The target is the bacterial regulatory protein RecX.

Target sequence: MPQISRLVAGKKNPGRVNLYLDGKYAFALSLDEVVKNGLKKGKELTDEQVQVLKKTDDLNWAYAKILNFLSFRPRTEFEVRNRLKKYALIEAASTDWIINKLTDQGYLSDLSFAQWFVESRIHNRPRSKRHLISELRAHGVDMSIINQVLKEIDETRSLEQLITKKRTLSRDKLLQFLLRRGFKYDLVQAKLNKSRYILES

Starting nanobody, numbered sequentially: QWQLVESGGGLVQAGGSLRLSCTASGFISRFDFVGWYRQTAGNEREWVAFINKDGNKEYADSVKGRFTISRDNAKNTVYLQMNSLKPEDTAVYYCAAVKFEDDNIYPYWGQGTPVTVSS

In silico complex, binder last:
């Protein structure tokens, strides 16, 4: 059974402790983990215990990296899982543990992401529901959440705003423009038929 | 023999503040790190904060922005200012001091001071 031979504070980061087993360097852990686990010189560890200590430190490192990833903007669970694939995480259970911890702490919510995303997109310019659905699905948001977030969105108001802004276009050009923006044909035709664009059709 | 005595715990309403103190029987400046842990019933002790000899502070993510650690070497005392307290902060709070010597680590623990945050 490996025995702890040295516990040495890191030169660059004294809050990191270098662990030596049987005279050989093994790996570093946080001071917190050393104290929490009662690690001291002379303590014997099973191979399983050594692997758990190493895995826990890798897990804590990855968790900290994901917190930094989240600090730039809200992210979906899908995006976080993809980011974790870049790290030296070797088990699906470790990924699940991080996801569950972030969710429990309120740092990760696909619903909160979808609410933020829709508000941000609509604030900048009018958007069709079709394009919002496509964008949210590209970020990995489930359709049940998408439907919940979009049920309060009134495409009619967005469509009316675009018609007003583009009223110098001919009816045919305005129709094509609105279809390219993702609005449904029947909705666009209904609005154009009730507006000042009925003359040339 | 080193002794660490916590004080300042008690009952407080959510959103309130408490200041914990930990007084050492000897020179607290001899420790490489001093700090705080907390424990709820049936769970392992959770790290809260450390402060080293140089005054560098580190905090658990769950308390960043709400808790502040400090120390007064002349009084051999470490403080934990706890603001914006939540029911989840309910725990027994333990002072900890850590010394590195002879390629080994020597942790010292206080007896604990209970903190209850009511909703």
């Amino acid at each position: 059974m490996p025995q702890i031979s040295r516990l040495v504070a890191g030169k660059k980061n004294p809050g990191r402790v270098n662990l030596y087993l049987d005279g050989k360097y093994a790996f570093a852990l946080s001071l917190d983990e050393v104290v929490k686990n009662g690690l001291k010189k002379g303590k014997e560890l099973t191979d399983e215990q050594v692997q758990v200590l190493k895995k826990t430190d890798d897990l804590n490192w990855a968790y900290a990296k994901i917190l930094n990833f989240l600090s730039f903007r809200p992210r979906t669970e899908f995006e976080v899982r993809n980011r974790l694939k870049k790290y030296a995480l070797i088990e699906a259970a470790s990924t699940d543990w991080i996801i569950n911890k972030l969710t429990d702490q309120g740092y990760l919510s696909d619903l909160s992401f979808a609410q933020w995303f829709v508000e941000s997109r609509i604030h900048n310019r009018p958007r069709s529901k079709r394009h919002l659905i496509s964008e949210l699905r590209a970020h990995g948001v489930d359709m049940s959440i998408i439907n919940q977030v979009l049920k309060e969105i009134d495409e009619t108001r967005s469509l009316e705003q675009l018609i007003t802004k583009k009223r110098t276009l001919s009816r045919d050009k305005l129709l094509q423009f609105l279809l390219r923006r993702g609005f449904k044909y029947d909705l666009v035709q209904a609005k154009l038929n009730k507006s000042r664009y009925i003359l040339e059709s | 023999q080193w002794q660490l005595v916590e004080s300042g715990g008690g009952l407080v309403q959510a959103g309130g503040s408490l200041r914990l103190s930990c007084t050492a029987s000897g020179f607290i400046s001899r420790f490489d790190f001093v700090g705080w842990y907390r424990q709820t019933a049936g769970n392992e002790r959770e790290w809260v904060a450390f402060i080293n000899k140089d005054g560098n502070k580190e905090y658990a993510d769950s308390v960043k922005g709400r808790f502040t650690i400090s120390r007064d070497n002349a009084k051999n005392t470490v403080y934990l200012q706890m603001n914006s307290l939540k029911p989840e902060d309910t725990a027994v709070y333990y002072c900890a001091a850590v010394k590195f010597e002879d390629d080994n680590i020597y942790p010292y623990w206080g007896q604990g001071t209970p903190v209850t945050v009511s909703s």

Every structure and outcome here comes from computational prediction, with nothing measured in a lab.

## Step 1: Position 105

Is the nanobody predicted to bind more weakly or more strongly with Ile105 to Val in CDR3?

Result: More strongly, and this variant becomes the baseline. Valine keeps isoleucine's hydrophobic contacts with target Leu7 and Val34, while the binder's Phe50 gains contact with target Asp32. The smaller side chain may let the surfaces settle closer.

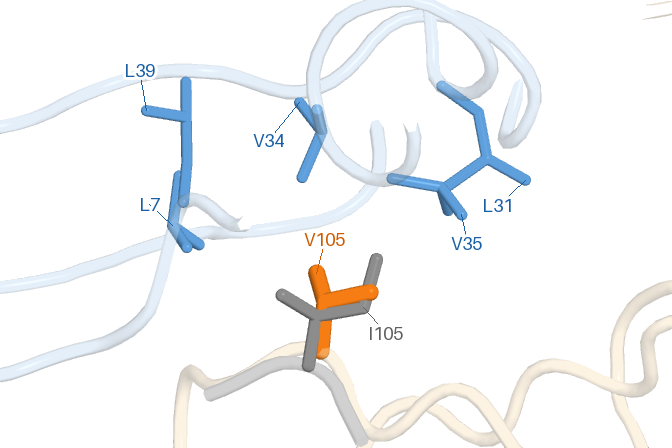
Ile105 to Val, with the old side chain gray, the new one orange, and target residues including Leu7 and Val34 blue. The close-ups each come from a single predicted structure, whose polar contacts are dashed; the text goes by what most predictions agree on, which may be fewer bonds.

## Step 2: Position 104

If we swap in Asn104 to Leu in CDR3, does the modelled hold on RecX change?

Result: Yes, it loosens greatly, so Asn104 stays. Asparagine lies against target Lys41 and hydrogen-bonds to its backbone, while its own backbone pairs with target Leu7. The variant cannot be placed reliably, perhaps because leucine's side chain cannot form hydrogen bonds.

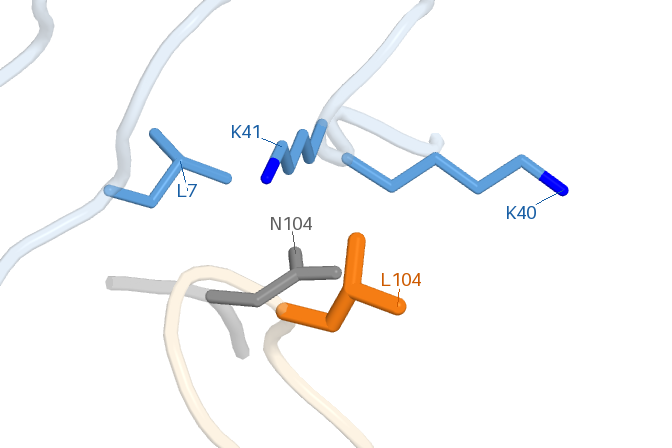
Asn104 to Leu beside target Leu7, Lys40 and Lys41.

## Step 3: Position 105

Does Val105 to Tyr in CDR3 leave predicted binding unchanged?

Result: No, it goes down, and Val105 stays. Valine nestles against target Leu7 and Val34, whereas tyrosine yields no dependable arrangement. Since isoleucine and valine both fit, the ring is probably too bulky.

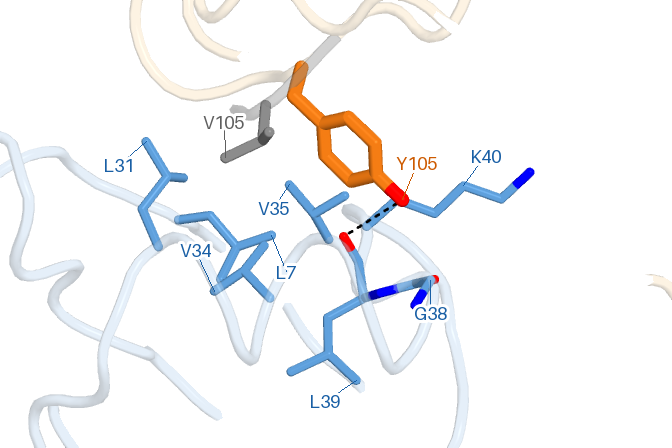
Val105 to Tyr near target Leu7, Val34 and Leu39.

## Step 4: Positions 102 and 103

With Asp102 to Arg and Asp103 to Tyr in CDR3, is the nanobody expected to bind more strongly than the baseline?

Result: No, far more weakly, and both are dropped. In the baseline, Asp102's backbone hydrogen-bonds to target Lys41, and Asp103 forms a salt bridge with target Arg6. The variant's placement is uncertain, but removing two negative charges and adding a positive one plausibly suits this basic patch poorly.

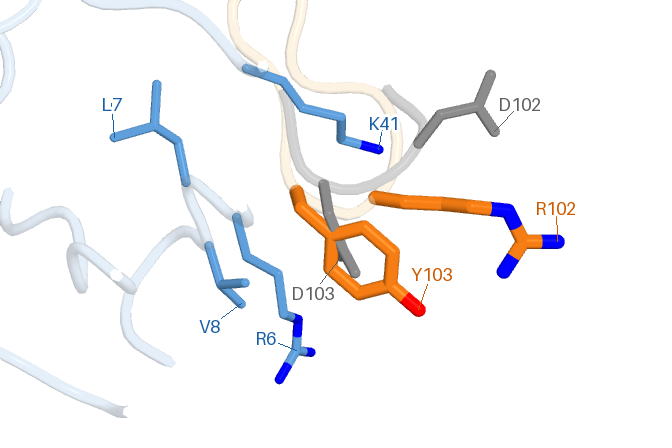
Asp102 to Arg and Asp103 to Tyr, overlaid on the baseline pose near target Arg6 and Lys41.

## Step 5: Positions 103 and 104

Which way does computed binding move with Asp103 to Ser and Asn104 to Leu in CDR3?

Result: Sharply downward, so the baseline stands. No trustworthy complex emerges. The new side chains cannot reproduce the salt bridge to target Arg6 or the hydrogen bond to target Lys41. Leucine alone causes a large drop in step 2, so serine's share is unknown.

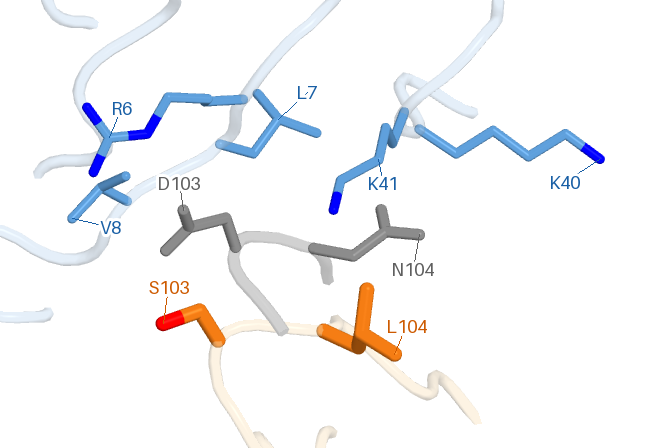
Asp103 to Ser and Asn104 to Leu, overlaid on the baseline pose near target Arg6, Leu7 and Lys41.

## Step 6: Positions 34 and 107

Is it true that Val34 to Leu in CDR1 and Pro107 to Val in CDR3 leave predicted binding unaffected?

Result: No, it rises, and both join the baseline. Neither residue at binder position 34 touches RecX consistently. Pro107 only grazes target Val35, whereas valine makes a fuller hydrophobic contact. Framework Tyr37 gains a hydrogen bond to target Asp32, and binder Asp103 loses contact with target Val8. The new packing may help, but neither change is tested alone.

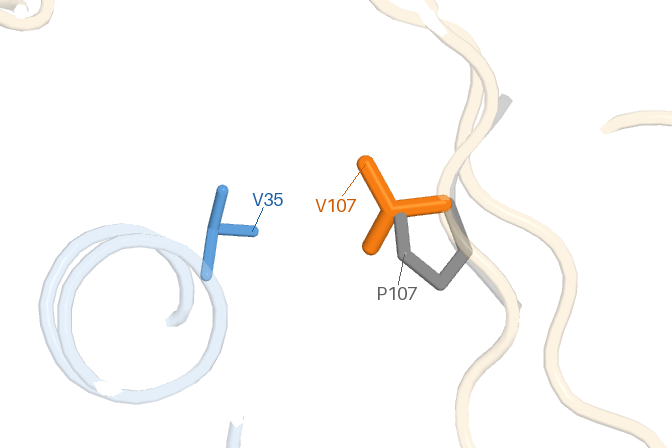
Pro107 to Val beside target Val35.

## Step 7: Positions 98 and 100

Weaker or stronger in prediction: the binder with Val98 to Ala and Phe100 to Trp in CDR3?

Result: Much weaker, and neither is kept. Val98 rests on target Leu31, and Phe100 on target Ala9, Val17 and Leu31. The variant has no reliable binding position. Alanine may leave a gap, tryptophan may crowd this hydrophobic patch, or both.

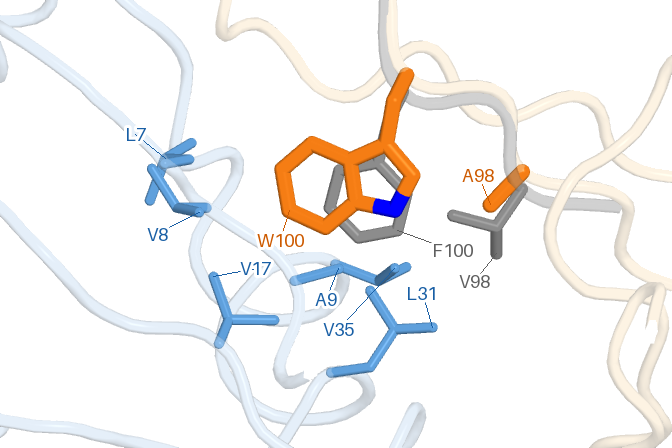
Val98 to Ala and Phe100 to Trp near target Ala9, Val17 and Leu31.

## Step 8: Positions 58 and 107

With Glu58 to Leu in CDR2 and Val107 to Ala in CDR3, is the binder expected to hold RecX any differently?

Result: Not really, so the baseline stands. Leucine, like glutamate, only skims target Pro14 and Gly15. Alanine still reaches target Val35, and binder Tyr37 adds packing against target Asp32. The largely preserved contacts fit the outcome, though opposing effects could cancel.

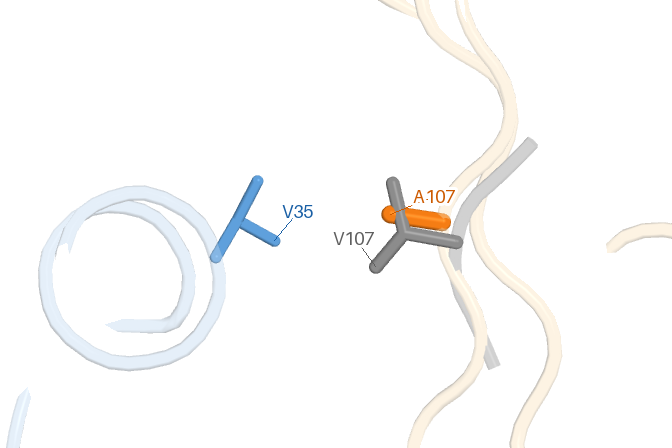
Val107 to Ala beside target Val35.

## Step 9: Positions 33 and 58

Do Phe33 to Tyr in CDR1 and Glu58 to Leu in CDR2 leave modelled binding unchanged?

Result: No, it goes up, and both are carried forward. Tyrosine preserves the ring's contacts with target Gly15 and Leu31 and adds a hydrogen bond to that glycine's backbone, presumably through its hydroxyl. Binder position 58 remains peripheral. The new bond is a plausible explanation, but leucine may also contribute.

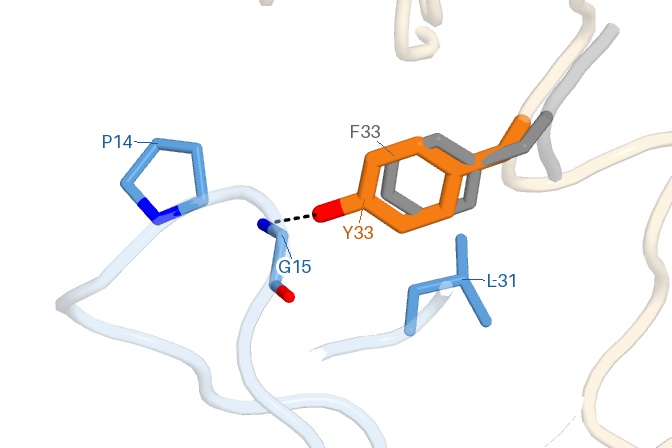
Phe33 to Tyr beside target Pro14, Gly15 and Leu31.

## Step 10: Positions 56 and 57

Is the variant with Asn56 to Ser and Lys57 to Ala in CDR2 a stronger predicted binder than the baseline?

Result: No, about equivalent, and it is set aside. Serine meets target Pro14 as asparagine does, and neither lysine nor alanine makes lasting contact with RecX.

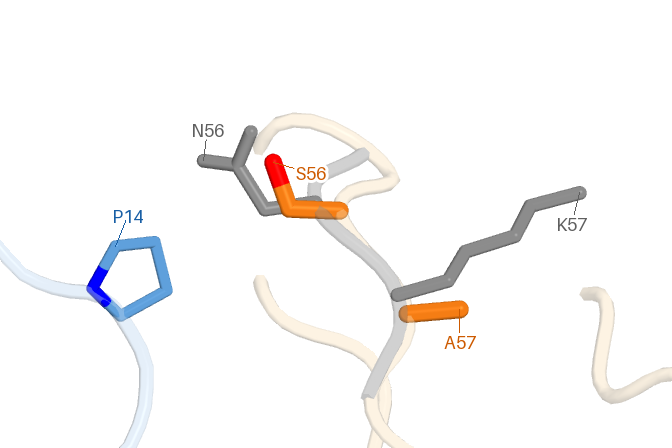
Asn56 to Ser and Lys57 to Ala near target Pro14.

## Step 11: Positions 52 and 58

In which direction does predicted binding move with Asn52 to Asp and Leu58 to Glu in CDR2?

Result: Downward, so neither is kept. Both positions merely brush target Pro14 before and after, and glutamate loses a faint contact with target Gly15. These contacts do not explain the drop, though added negative charge might.

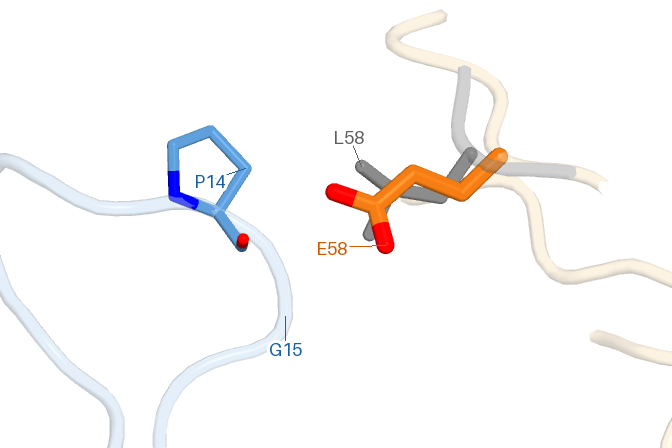
Leu58 to Glu near target Pro14 and Gly15.

## Step 12: Position 50

Is it true that Phe50 to Trp in CDR2 leaves computed binding unaffected?

Result: Yes, essentially, and Phe50 stays. The larger ring keeps contact with target Leu31 and trades target Asp32 for Val35. Binder Tyr37 and Leu58 gain packing against target Asp32 and Pro14, respectively. There seems to be room for either aromatic side chain.

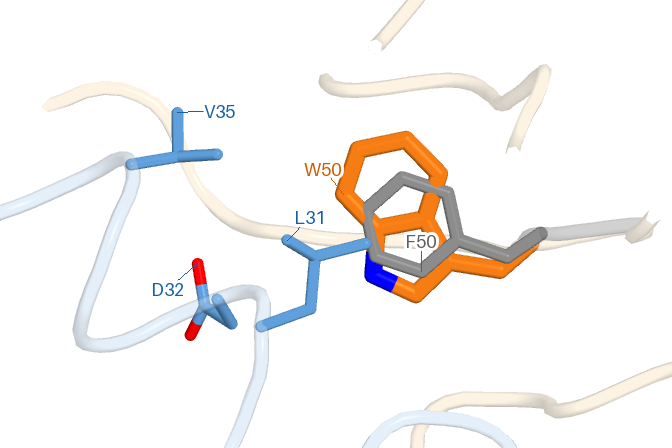
Phe50 to Trp beside target Leu31, Asp32 and Val35.

## Step 13: Positions 50 and 103

Is predicted binding weaker or stronger with Phe50 to Ile in CDR2 and Asp103 to Thr in CDR3?

Result: Far weaker, so the baseline stands. Where phenylalanine presses against target Leu31 and Asp32, isoleucine hardly reaches target Gly15 and Leu31. Threonine keeps the backbone pairing with target Leu7 and adds a hydrogen bond to target Lys41, but loses the salt bridge to target Arg6. Binder Tyr37's hydrogen bond also disappears. Any of these losses could matter.

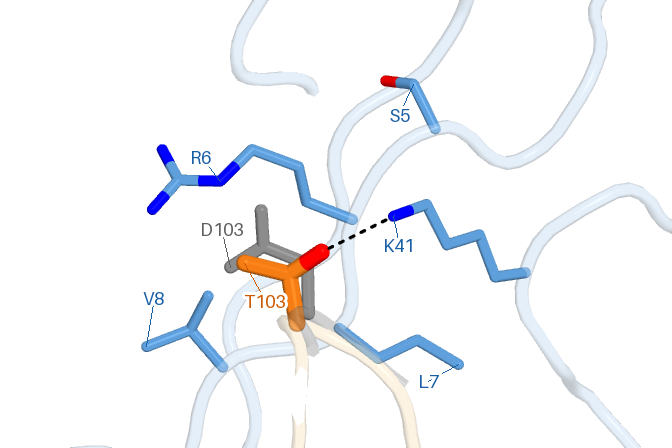
Asp103 to Thr beside target Arg6, Leu7 and Lys41.

## Step 14: Positions 52 and 103

If we introduce Asn52 to Met in CDR2 and Asp103 to Ile in CDR3, does the predicted grip on RecX differ?

Result: Yes, it weakens greatly, and both are dropped. Methionine meets target Pro14 more fully than asparagine does. Isoleucine lies against target Arg6 and Lys41 but cannot form aspartate's salt bridge. In the binder, Val105 gains contact with target Leu7, while Asn56 and Val98 lose their packing and Asp102 its hydrogen bond. New nonpolar contacts apparently cannot offset these losses.

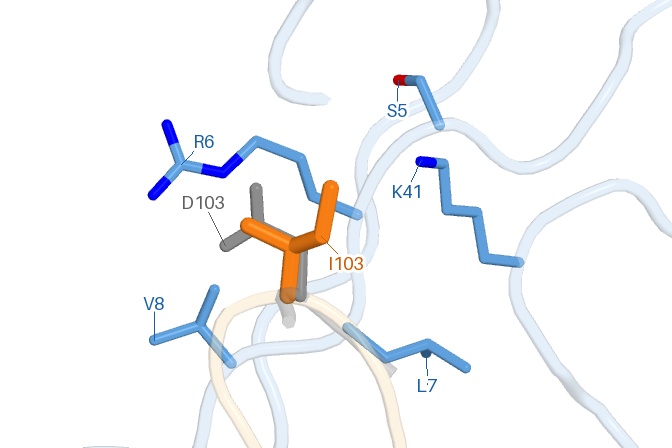
Asp103 to Ile beside target Arg6, Leu7 and Lys41.

## Step 15: Positions 100 and 107

Do Phe100 to Tyr and Val107 to Ile in CDR3 give a stronger modelled binder than the baseline?

Result: No, a weaker one, and neither is kept. Tyrosine retains contact with target Ala9, Val17 and Leu31 but loses Leu7 and Val8. Isoleucine, like valine, meets target Val35, and binder Val105 gains contact with target Leu7 and Val34. A hydroxyl may suit the hydrophobic patch poorly, though isoleucine could share responsibility.

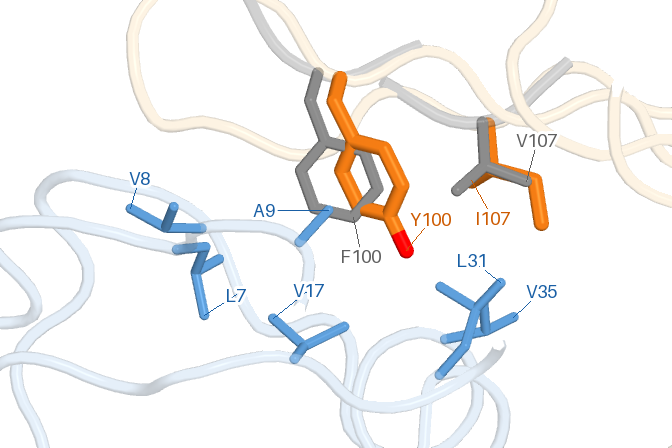
Phe100 to Tyr and Val107 to Ile near target Leu7, Val17, Leu31 and Val35.

## What RecX wants from a binder

The best design is the step 9 variant, carrying Phe33 to Tyr, Val34 to Leu, Glu58 to Leu, Ile105 to Val and Pro107 to Val. It ranks far above the start, with moderate confidence in its predicted interface.

Final sequence: QWQLVESGGGLVQAGGSLRLSCTASGFISRFDYLGWYRQTAGNEREWVAFINKDGNKLYADSVKGRFTISRDNAKNTVYLQMNSLKPEDTAVYYCAAVKFEDDNVYVYWGQGTPVTVSS

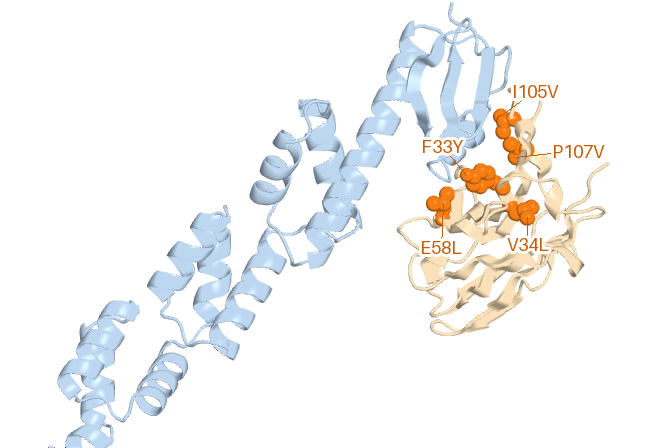
The final complex, with RecX pale blue, the nanobody pale orange, and side chains that differ from the start as orange spheres.

The predictions favor polar CDR3 residues facing target Arg6 and Lys41: Asp103 for its salt bridge and Asn104 for hydrogen bonding. Every variant replacing either fares far worse, although Asp103 is never changed alone.

For RecX's hydrophobic surface around Leu7, Val17, Leu31 and Val35, they favor a binder with aromatic Phe100 and compact valines at 98, 105 and 107, supported by framework Trp109 and an aromatic residue at 50. Binder Tyr33 and Tyr37 combine packing with hydrogen bonds to target Gly15 and Asp32, while binder positions 56 and 57 appear tolerant.

The predictions argue against tyrosine at binder position 105 and leucine at 104. Less certainly, because the evidence comes from paired changes, they also disfavor removing CDR3's negative charge at 102 and 103, enlarging Phe100, and placing acidic residues at both 52 and 58.